# Minibinder variants against a Mycobacteriales transcriptional activator domain

A phenylalanine at the end of a helix, flanked by acidic residues, marks this site on a bacterial transcriptional activator domain-containing protein from Mycobacteriales. Another target helix offers a patch of isoleucine and leucine side chains.

Target sequence: MTAAPATPSRTSVEQQPSPCRDNAAERAGVFIRLLGPFQLLKLGQPASLRPGGKAEQLLSLLAVRARSGVHRETLFEKIWPGTEPALSKQCLNTLVHGLKTQLADAIGGQPPIVHMQTHYLLNLDGGLRVDVLEFESAVGIGDRLRSAGSVAAAIDAYERALFLYRGDLASHLDISDLLERERLRAICLNTLARLADAYFELANYEQALACALRLLSIDPCREDAHRMTMRAYVRLGARAQALRQYNTCRLILVEEFDATPEPATEQLFQLVRTNPGQI

Starting minibinder, 92 residues: GGPERAAGLRRTRAIVFRALREGRVTRADIRHLYLFRRAHIVPGTQAGYHYNFMFAILMKSYPAGRTTALDARRLRELWPLYQEALPPEDRL

Computed backbone of the complex, before any changes:
């Protein structure tokens, strides 16, 4: 008999096998994934779209701005650059109709895209969901649970958020899209930091260490992650590793920024050297 | 506090405008941008995201000696967006 695995899945309340996938949002209605490679799911199954085609471009643009929608002139410019507006409007109408035909039965017969004056929006109320919004929701749930003292439940929510984050939002030349990519990446890294803190609070120092090291593999200059790594090493009895981690932090800050560690990092280093039991 | 932050903002502006004008950023400039961020940029705000993106461009594009046209255009677009994201009393 083999030992049970460590942490429960992102859907920790489920006791019985899932029919196909673990993520309920991915199995219901229409689900658009932008965090990583684009994917459109209809009732949990990949929907047929030409990769990199106009329909994928339309859904991506709308999903990135799912709450505010996208002005039709912006859609014309990004999907059909240099095309006459009357022709672009005709092409957009054809795309919208085709997506309705393909997807509406998964969302109660409702249109996946709605037109409101000069803007187009995804029909979120109709059962169309977007991984970016689910990611942000899961992070928010984790933060609220953490504040309420429900640390184990917060871990589950943060793990779900990180599962949704398959990779960074696809890069576009538009500065607003690049800013959104940076915002979502920052939320992901901060979620890793909060997850490490939560694991550390439950004395799961190995998972706290894994989260902090994963964060440092993405952003090697984050001093809070270096400090969490040092603290986790001390609690695991690896004082020499904690001292080496401090030196790694110091050297990268000098190399990258001509800077020294902030006072919290220096204070932690002195504790590791002289009084690690207080960590 | 206030005078230190205001002086830091003015120095940040000078670095950005010199980078746009001359295409160069020094190690002292990078040190300032990092320390200013560490001391004064609130994580999770729009101003913070704009600042971090400008910093990423300056950090990677300018210390090698020349900016690309794309990086210069992005930096030129980001500066007013950063200013708009600041409270009115902090704008330069």
């Amino acid at each position: 008999m083999t030992a049970a695995p460590a942490t429960p899945s992102r859907t920790s309340v489920e006791q019985q096998p899932s029919p196909c996938r673990d993520n309920a949002a991915e199995r219901a209605g229409v689900f658009i994934r932008l965090l990583g490679p684009f994917q459109l799911l209809k009732l949990g199954q990949p929907a047929s779209l030409r990769p990199g085609g106009k329909a994928e471009q339309l859904l991506s643009l709308l999903a990135v701005r799912a709450r505010s929608g996208v002005h039709r002139e912006t859609l014309f410019e990004k999907i059909w650059p240099g095309t006459e507006p009357a022709l672009s409007k005709q092409c957009l109408n054809t795309l919208v109709h085709g997506l309705k035909t393909q997807l509406a039965d998964a969302i109660g017969g409702q249109p996946p895209i709605v037109h409101m004056q000069t803007h187009y929006l995804l029909n979120l109320d109709g059962g169309l969901r977007v991984d970016v919004l689910e990611f942000e929701s899961a992070v928010g749930i984790g933060d609220r649970l953490r504040s309420a003292g429900s640390v184990a439940a917060a871990i589950d929510a943060y793990e779900r958020a990180l599962f949704l984050y398959r990779g960074d939002l696809a890069s576009h030349l538009d500065i607003s899209d690049l800013l959104e990519r940076e915002r979502l990446r920052a939320i992901c890294l901060n979620t890793l930091a909060r997850l490490a803190d939560a694991y550390f609070e439950l004395a799961n120092y190995e998972q706290a260490l894994a989260c902090a090291l994963r964060l440092l593999s993405i952003d090697p200059c984050r001093e809070d992650a270096h400090r969490m790594t040092m603290r986790a090493y001390v609690r695991l009895g690896a004082r020499a590793q904690a001292l080496r981690q401090y030196n790694t932090c110091r050297l990268i800050l000098v190399e990258e920024f001509d800077a020294t560690p902030e006072p919290a990092t220096e204070q932690l280093f002195q504790l590791v050297r002289t009084n690690p039991g207080q960590i | 506090g206030g005078p230190e932050r205001a002086a830091g903002l003015r120095r940040t502006r000078a670095i950005v405008f010199r980078a746009l004008r001359e295409g160069r950023v020094t190690r002292a400039d990078i040190r300032h941008l990092y320390l200013f961020r560490r001391a004064h940029i609130v994580p999770g705000t729009q101003a913070g995201y704009h600042y971090n993106f400008m910093f990423a461009i300056l950090m990677k594009s300018y210390p090698a000696g020349r900016t690309t046209a794309l990086d210069a255009r992005r930096l030129r677009e980001l500066w007013p967006l950063y200013q708009e994201a600041l409270p009115p009393e902090d704008r330069l």

All structures and changes in binding described here come from computation, not experiment.

Binder helix 2 lies against the phenylalanine, Phe257, and the target loop that follows it. Helix 3 touches both Phe257 and the patch formed by target Ile175, Leu178 and Leu179, where helix 4 also rests. Each variant is made from the parent, meaning the best design so far, and compared with it. All mutations are in the binder.

## The hydrophobic patch and the Glu223 region

The first variant pairs Leu35Met with Leu78Tyr. Binder Leu35 only grazes target Ala259, while Leu78 rests on Ile175 and Leu179. Predicted binding is greatly reduced, and the starting design remains the parent. No reliable bound arrangement emerges. Tyrosine may be too bulky for the patch, but the two mutations cannot be separated.

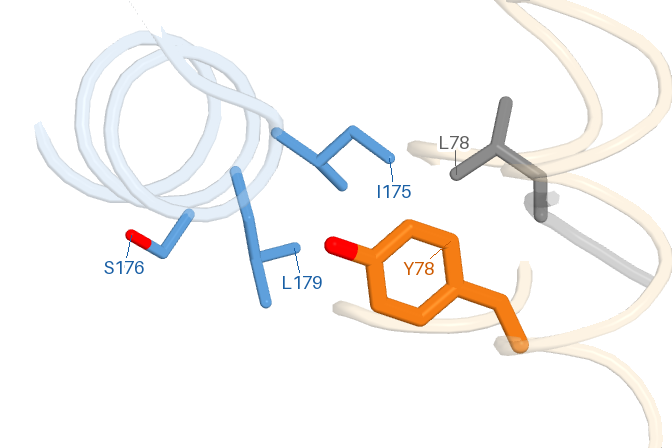
Leu78Tyr, with the old side chain in gray, the new one in orange, and target Ile175, Ser176 and Leu179 in blue. Throughout, dashed lines are the polar contacts of just the one model drawn; the discussion ignores those that don't recur across predictions.

Arg38His replaces a helix 2 arginine that forms a salt bridge with target Glu223, hydrogen bonds to the Thr260 backbone and lies against Glu262. The variant scores far below the parent and is dropped. Its placement is uncertain, probably because histidine, shorter and mostly neutral, supplies neither the reach nor the charge.

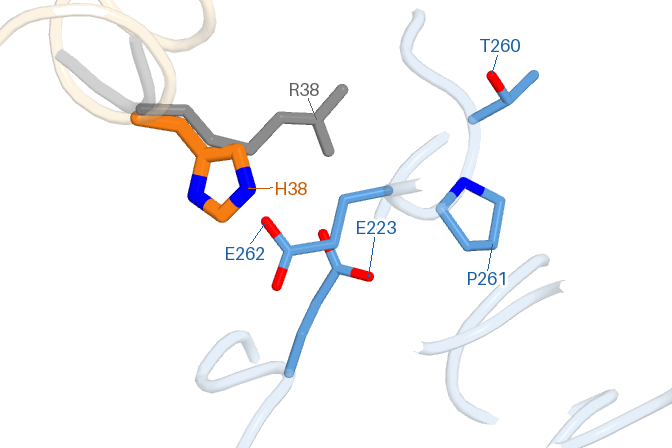
Arg38His superimposed on the parent's pose, beside target Glu223, Thr260, Pro261 and Glu262.

Tyr34Trp and Gly44Thr come together. Binder Tyr34, on helix 2, hydrogen bonds to target Glu223 and touches Leu253, Phe257 and Ala259, while Gly44, in a binder loop, has no lasting contact. This variant is expected to be a stronger binder and becomes the parent. Trp34 gives up the hydrogen bond and sits against target Cys221, Leu253 and Phe257, and Thr44 reaches target Asn190. Elsewhere, binder Arg27 loses its salt bridge to target Asp258. The larger ring may cover the nonpolar surface better, though either mutation could account for the gain.

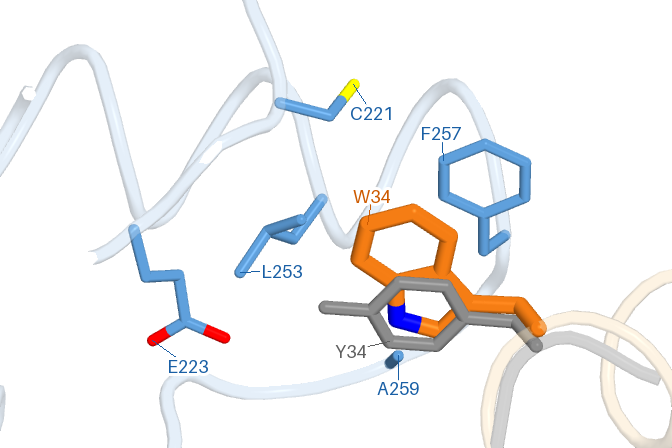
Tyr34Trp among target Cys221, Glu223, Leu253, Phe257 and Ala259.

## Helices 2 and 3 across the site

Tyr49Met removes a helix 3 ring that lies on target Arg183 and Ala186. The mutation is predicted to be highly damaging and is not kept. Met49 touches target Leu179 and Arg183 but not Ala186, and binder Thr44 loses its contact with Asn190. A flat, rigid ring may help seat both this helix and the nearby loop.

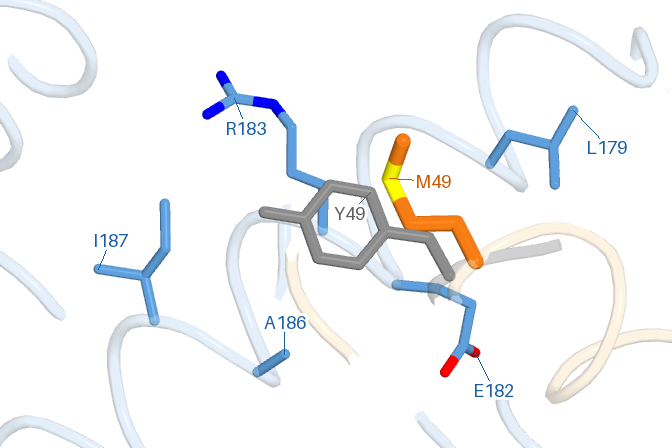
Tyr49Met facing target Leu179, Glu182, Arg183, Ala186 and Ile187.

Trp34Val with Arg38Tyr changes both the ring on target Cys221, Leu253 and Phe257 and the arginine paired with Glu223. The result is expected to be a much weaker binder than the parent, and the model cannot settle where it sits. Lost nonpolar surface and lost charge are both plausible causes.

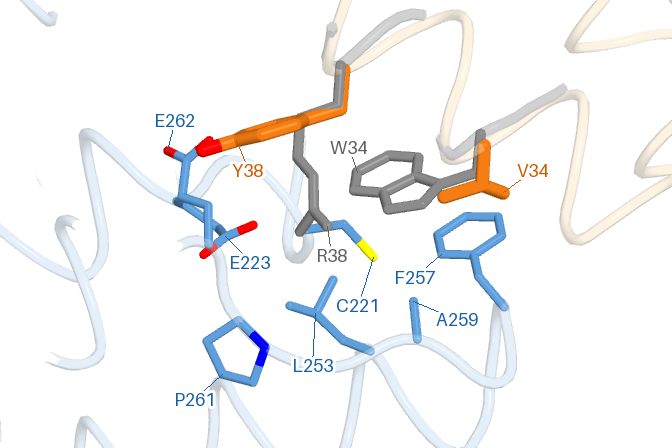
Trp34Val and Arg38Tyr overlaid on the parent's pose, near target Cys221, Glu223, Leu253, Phe257 and Glu262.

Ala64Glu alters a helix 3 residue that makes no regular contact with the target. It scores far below the parent, so alanine stays. Glu64 makes no regular contact either, and the contacts do not explain the result. Repulsion from this acidic region of the target is one possibility.

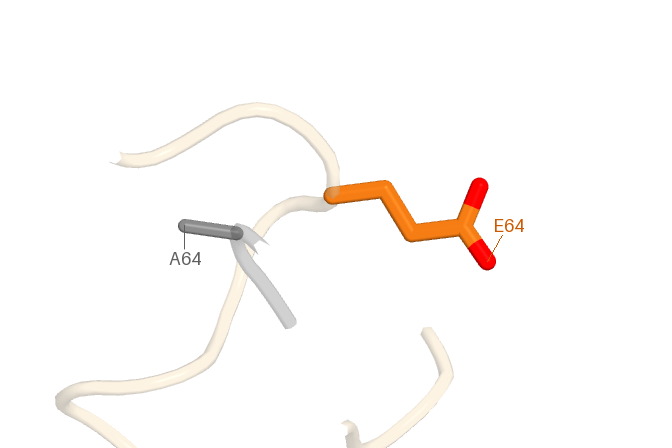
Ala64Glu, with no target residue near enough to be drawn.

## Around Phe257 and the following loop

Arg27Leu replaces a helix 2 side chain that hydrogen bonds to the backbone of target Val254 and Glu255 and leans on Asp258. Predicted binding is sharply reduced, and no dependable complex is modelled. Carbonyl groups at the end of a helix are free to accept hydrogen bonds, so the likely problem is that leucine has none to donate.

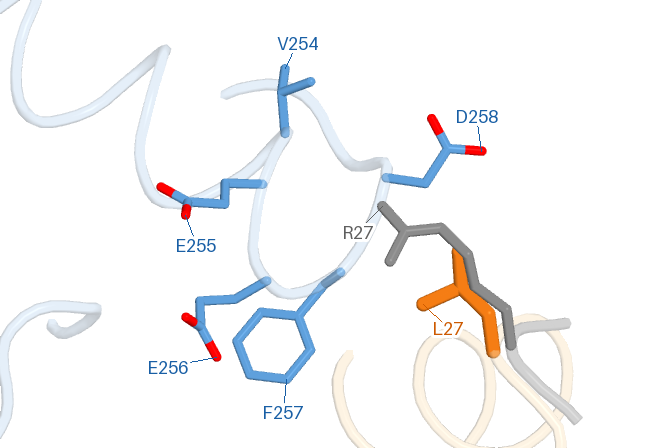
Arg27Leu next to the target stretch from Val254 to Asp258.

Another variant combines Trp34Val with His50Lys. The tryptophan covers target Cys221, Leu253 and Phe257, and His50, on helix 3, touches target Leu179. Together the mutations are expected to reduce affinity greatly. The binding mode is unresolved, and the effect of lysine cannot be told apart from the loss of the large ring.

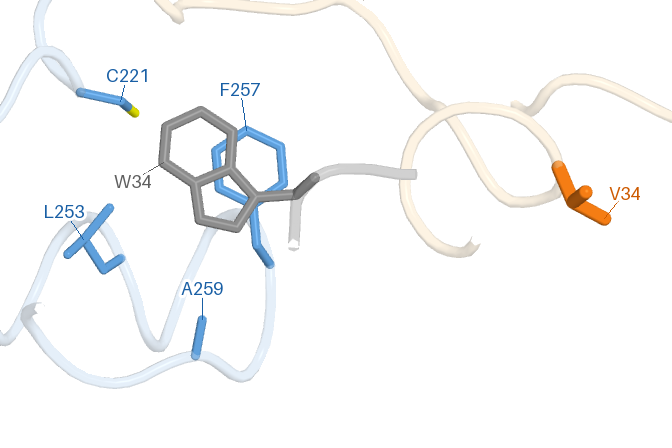
Trp34Val placed on the parent's pose, with target Cys221, Leu253, Phe257 and Ala259.

Arg27Leu returns alongside Glu77Asn. Binder Arg27 bonds to the target backbone at Val254 and Glu255, whereas Glu77, on helix 4, just brushes target Ile175. This pair scores far below the parent and has no trustworthy placement. Since Arg27Leu alone has a large predicted cost, little can be learned about position 77.

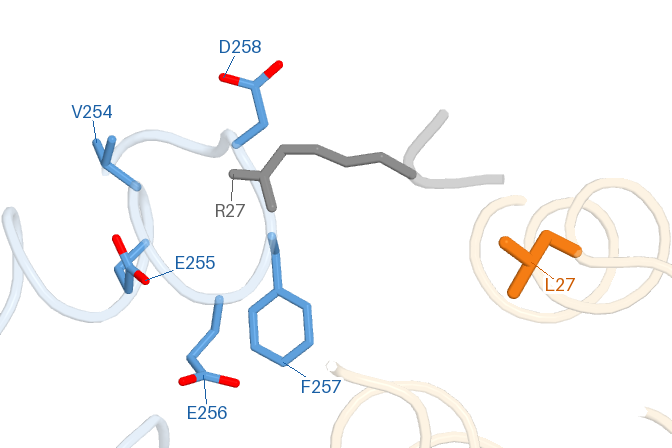
Arg27Leu superimposed on the parent's pose, beside target Val254, Glu255 and Asp258.

Arg31Tyr and Leu35Val both fall on helix 2. Arg31 lies along target Asp258 and hydrogen bonds to its backbone, and Leu35 makes only marginal contact with target Ala259. The combination is predicted to be severely damaging. Its new contacts cannot be assigned. Loss of the arginine's hydrogen bond and charge may be responsible, although valine is also less suited to a helix than leucine.

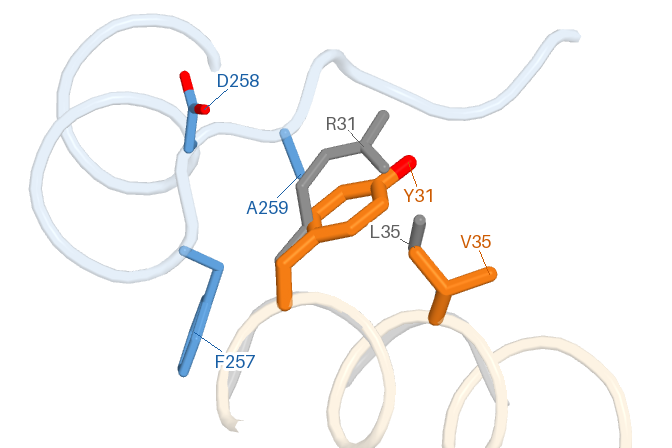
Arg31Tyr and Leu35Val overlaid on the parent's pose, with target Phe257, Asp258 and Ala259.

Ile30Tyr changes a helix 2 residue that rests on target Phe257. A much weaker binder is expected, and isoleucine is retained. The variant finds no clear position on the target, perhaps because the space beside Phe257 cannot take a long ring with a polar tip.

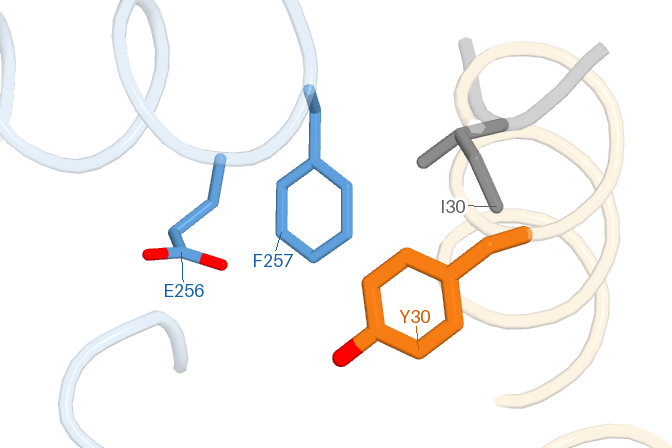
Ile30Tyr beside target Glu256 and Phe257.

Arg27Tyr puts an aromatic residue in place of the arginine bonded to the backbone of target Val254 and Glu255. Predicted binding is greatly reduced, with the bound geometry left uncertain. Tyrosine can donate one hydrogen bond, but like leucine it lacks the positive charge and multiple donors that seem to suit this helix end.

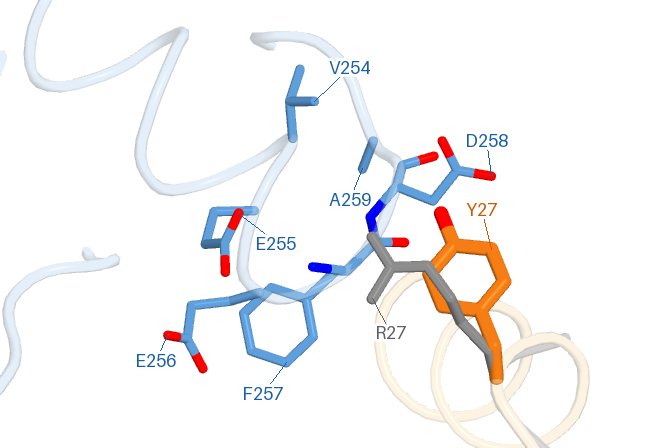
Arg27Tyr placed on the parent's pose, along the target stretch from Val254 to Ala259.

## The target helix bearing Leu179

Arg38Gln is paired with Tyr49Trp. Binder Arg38 engages target Glu223, Thr260 and Glu262, and Tyr49 lies on target Arg183 and Ala186. The variant scores far below the parent and yields no reliable complex. Glutamine cannot form the salt bridge and tryptophan may crowd the target helix, but neither mutation is tested alone.

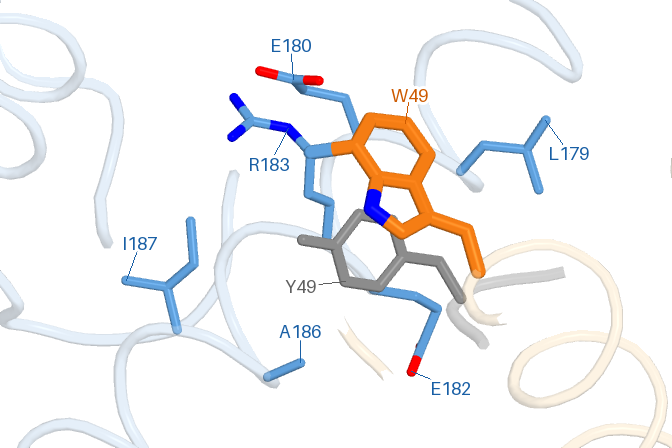
Tyr49Trp facing target Leu179, Glu182, Arg183 and Ala186.

Phe53Val shrinks a helix 3 side chain that spans target Ile175, Leu178, Leu179 and Glu182. The mutation is predicted to be advantageous and is carried forward. Val53 keeps all of these contacts except Ile175, and its neighbour Asn52 now touches and hydrogen bonds to target Glu182. Binder Trp34 also trades contact with Cys221 for Ala259. The smaller side chain may let helix 3 settle more closely against the target.

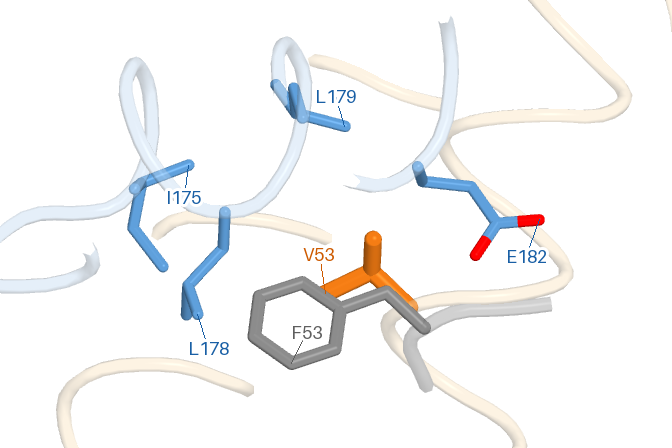
Phe53Val against target Ile175, Leu178, Leu179 and Glu182.

## The Phe257 surface and the edges of the site

Trp34Val is now made alone, in a parent whose tryptophan touches target Leu253, Phe257 and Ala259. It is expected to reduce affinity sharply, so tryptophan stays. No convincing bound structure results, and valine is probably too short to span this surface. This mutation could by itself explain the two earlier pairs that contain it.

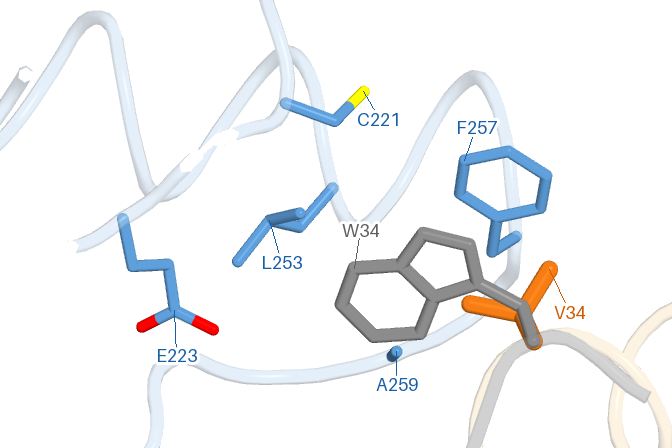
Trp34Val superimposed on the parent's pose, among target Cys221, Glu223, Leu253, Phe257 and Ala259.

Pro63Arg changes a helix 3 proline with no persistent target contact. Predicted binding is improved, and the variant becomes the parent. Arg63 forms a salt bridge with target Glu256. Elsewhere, binder Arg27 gains contact with Asp258, and Trp34 shifts from Ala259 back to Cys221. The charge pair is the likely benefit, consistent with the predicted cost of glutamate at position 64, and removing proline may also steady the helix.

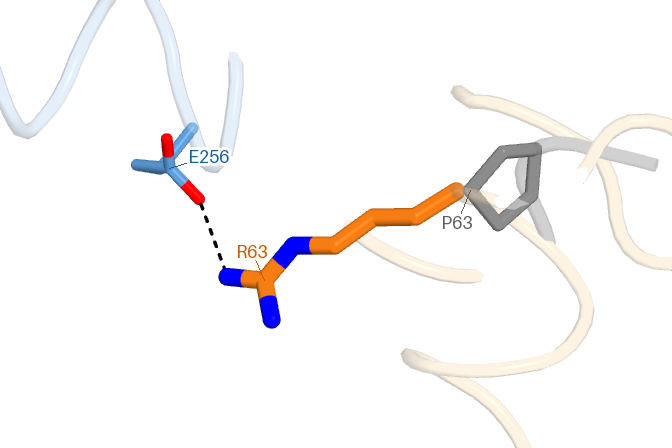
Pro63Arg beside target Glu256.

Arg74Ile replaces a helix 4 arginine that hydrogen bonds to the backbone of target Leu173 and lies across Ile175 and Leu178. Predicted binding is essentially unchanged, and the parent is kept. Ile74 preserves both nonpolar contacts without the hydrogen bond, suggesting that arginine contributes here mainly through its hydrocarbon stem.

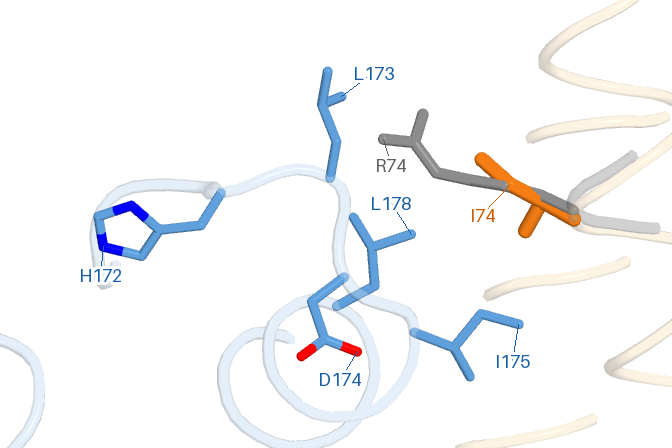
Arg74Ile near target His172, Leu173, Asp174, Ile175 and Leu178.

## The interface as a whole

The best design carries Tyr34Trp, Gly44Thr, Phe53Val and Pro63Arg. It is expected to be a much stronger binder than the starting design, and its interface is modelled with confidence.

Final sequence: GGPERAAGLRRTRAIVFRALREGRVTRADIRHLWLFRRAHIVPTTQAGYHYNVMFAILMKSYRAGRTTALDARRLRELWPLYQEALPPEDRL

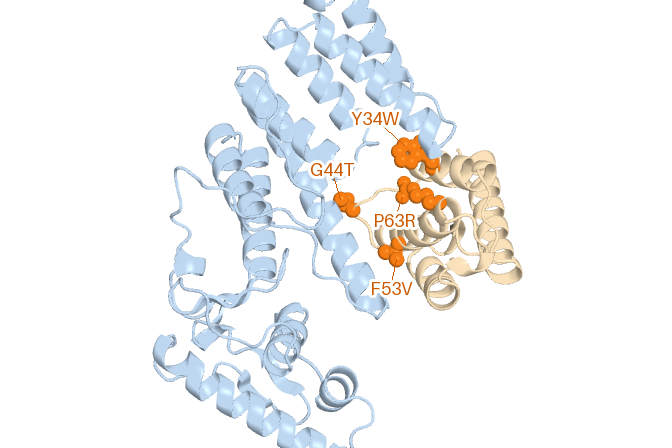
The final complex, with the target in pale blue, the binder in pale orange and the side chains that differ from the start as orange spheres.

The predictions favor a binder that surrounds target Phe257 with nonpolar side chains and meets the nearby acids and backbone carbonyls with arginines. Helix 2 carries much of this. Position 34 needs a large aromatic ring, and position 30 prefers isoleucine to tyrosine. Arg27 caps the target helix at Val254 and Glu255, and Arg38 pairs with target Glu223. Arg31 bonds to the target loop, though it is only changed as part of a pair. On helix 3, Phe55 and Met59, neither of them varied, also touch Phe257, and Arg63 adds a salt bridge to target Glu256.

Along the target helix bearing Leu179, the predictions favor tyrosine at binder position 49 and a small nonpolar residue at 53, with Asn52 reaching target Glu182. Position 74 accepts arginine or isoleucine, while the evidence for Thr44 and Leu78 rests on paired mutations. The changes to avoid are replacing Arg27 or Arg38, shrinking position 34 to valine, putting a bulky ring at 30, removing the ring at 49 and adding negative charge at 64.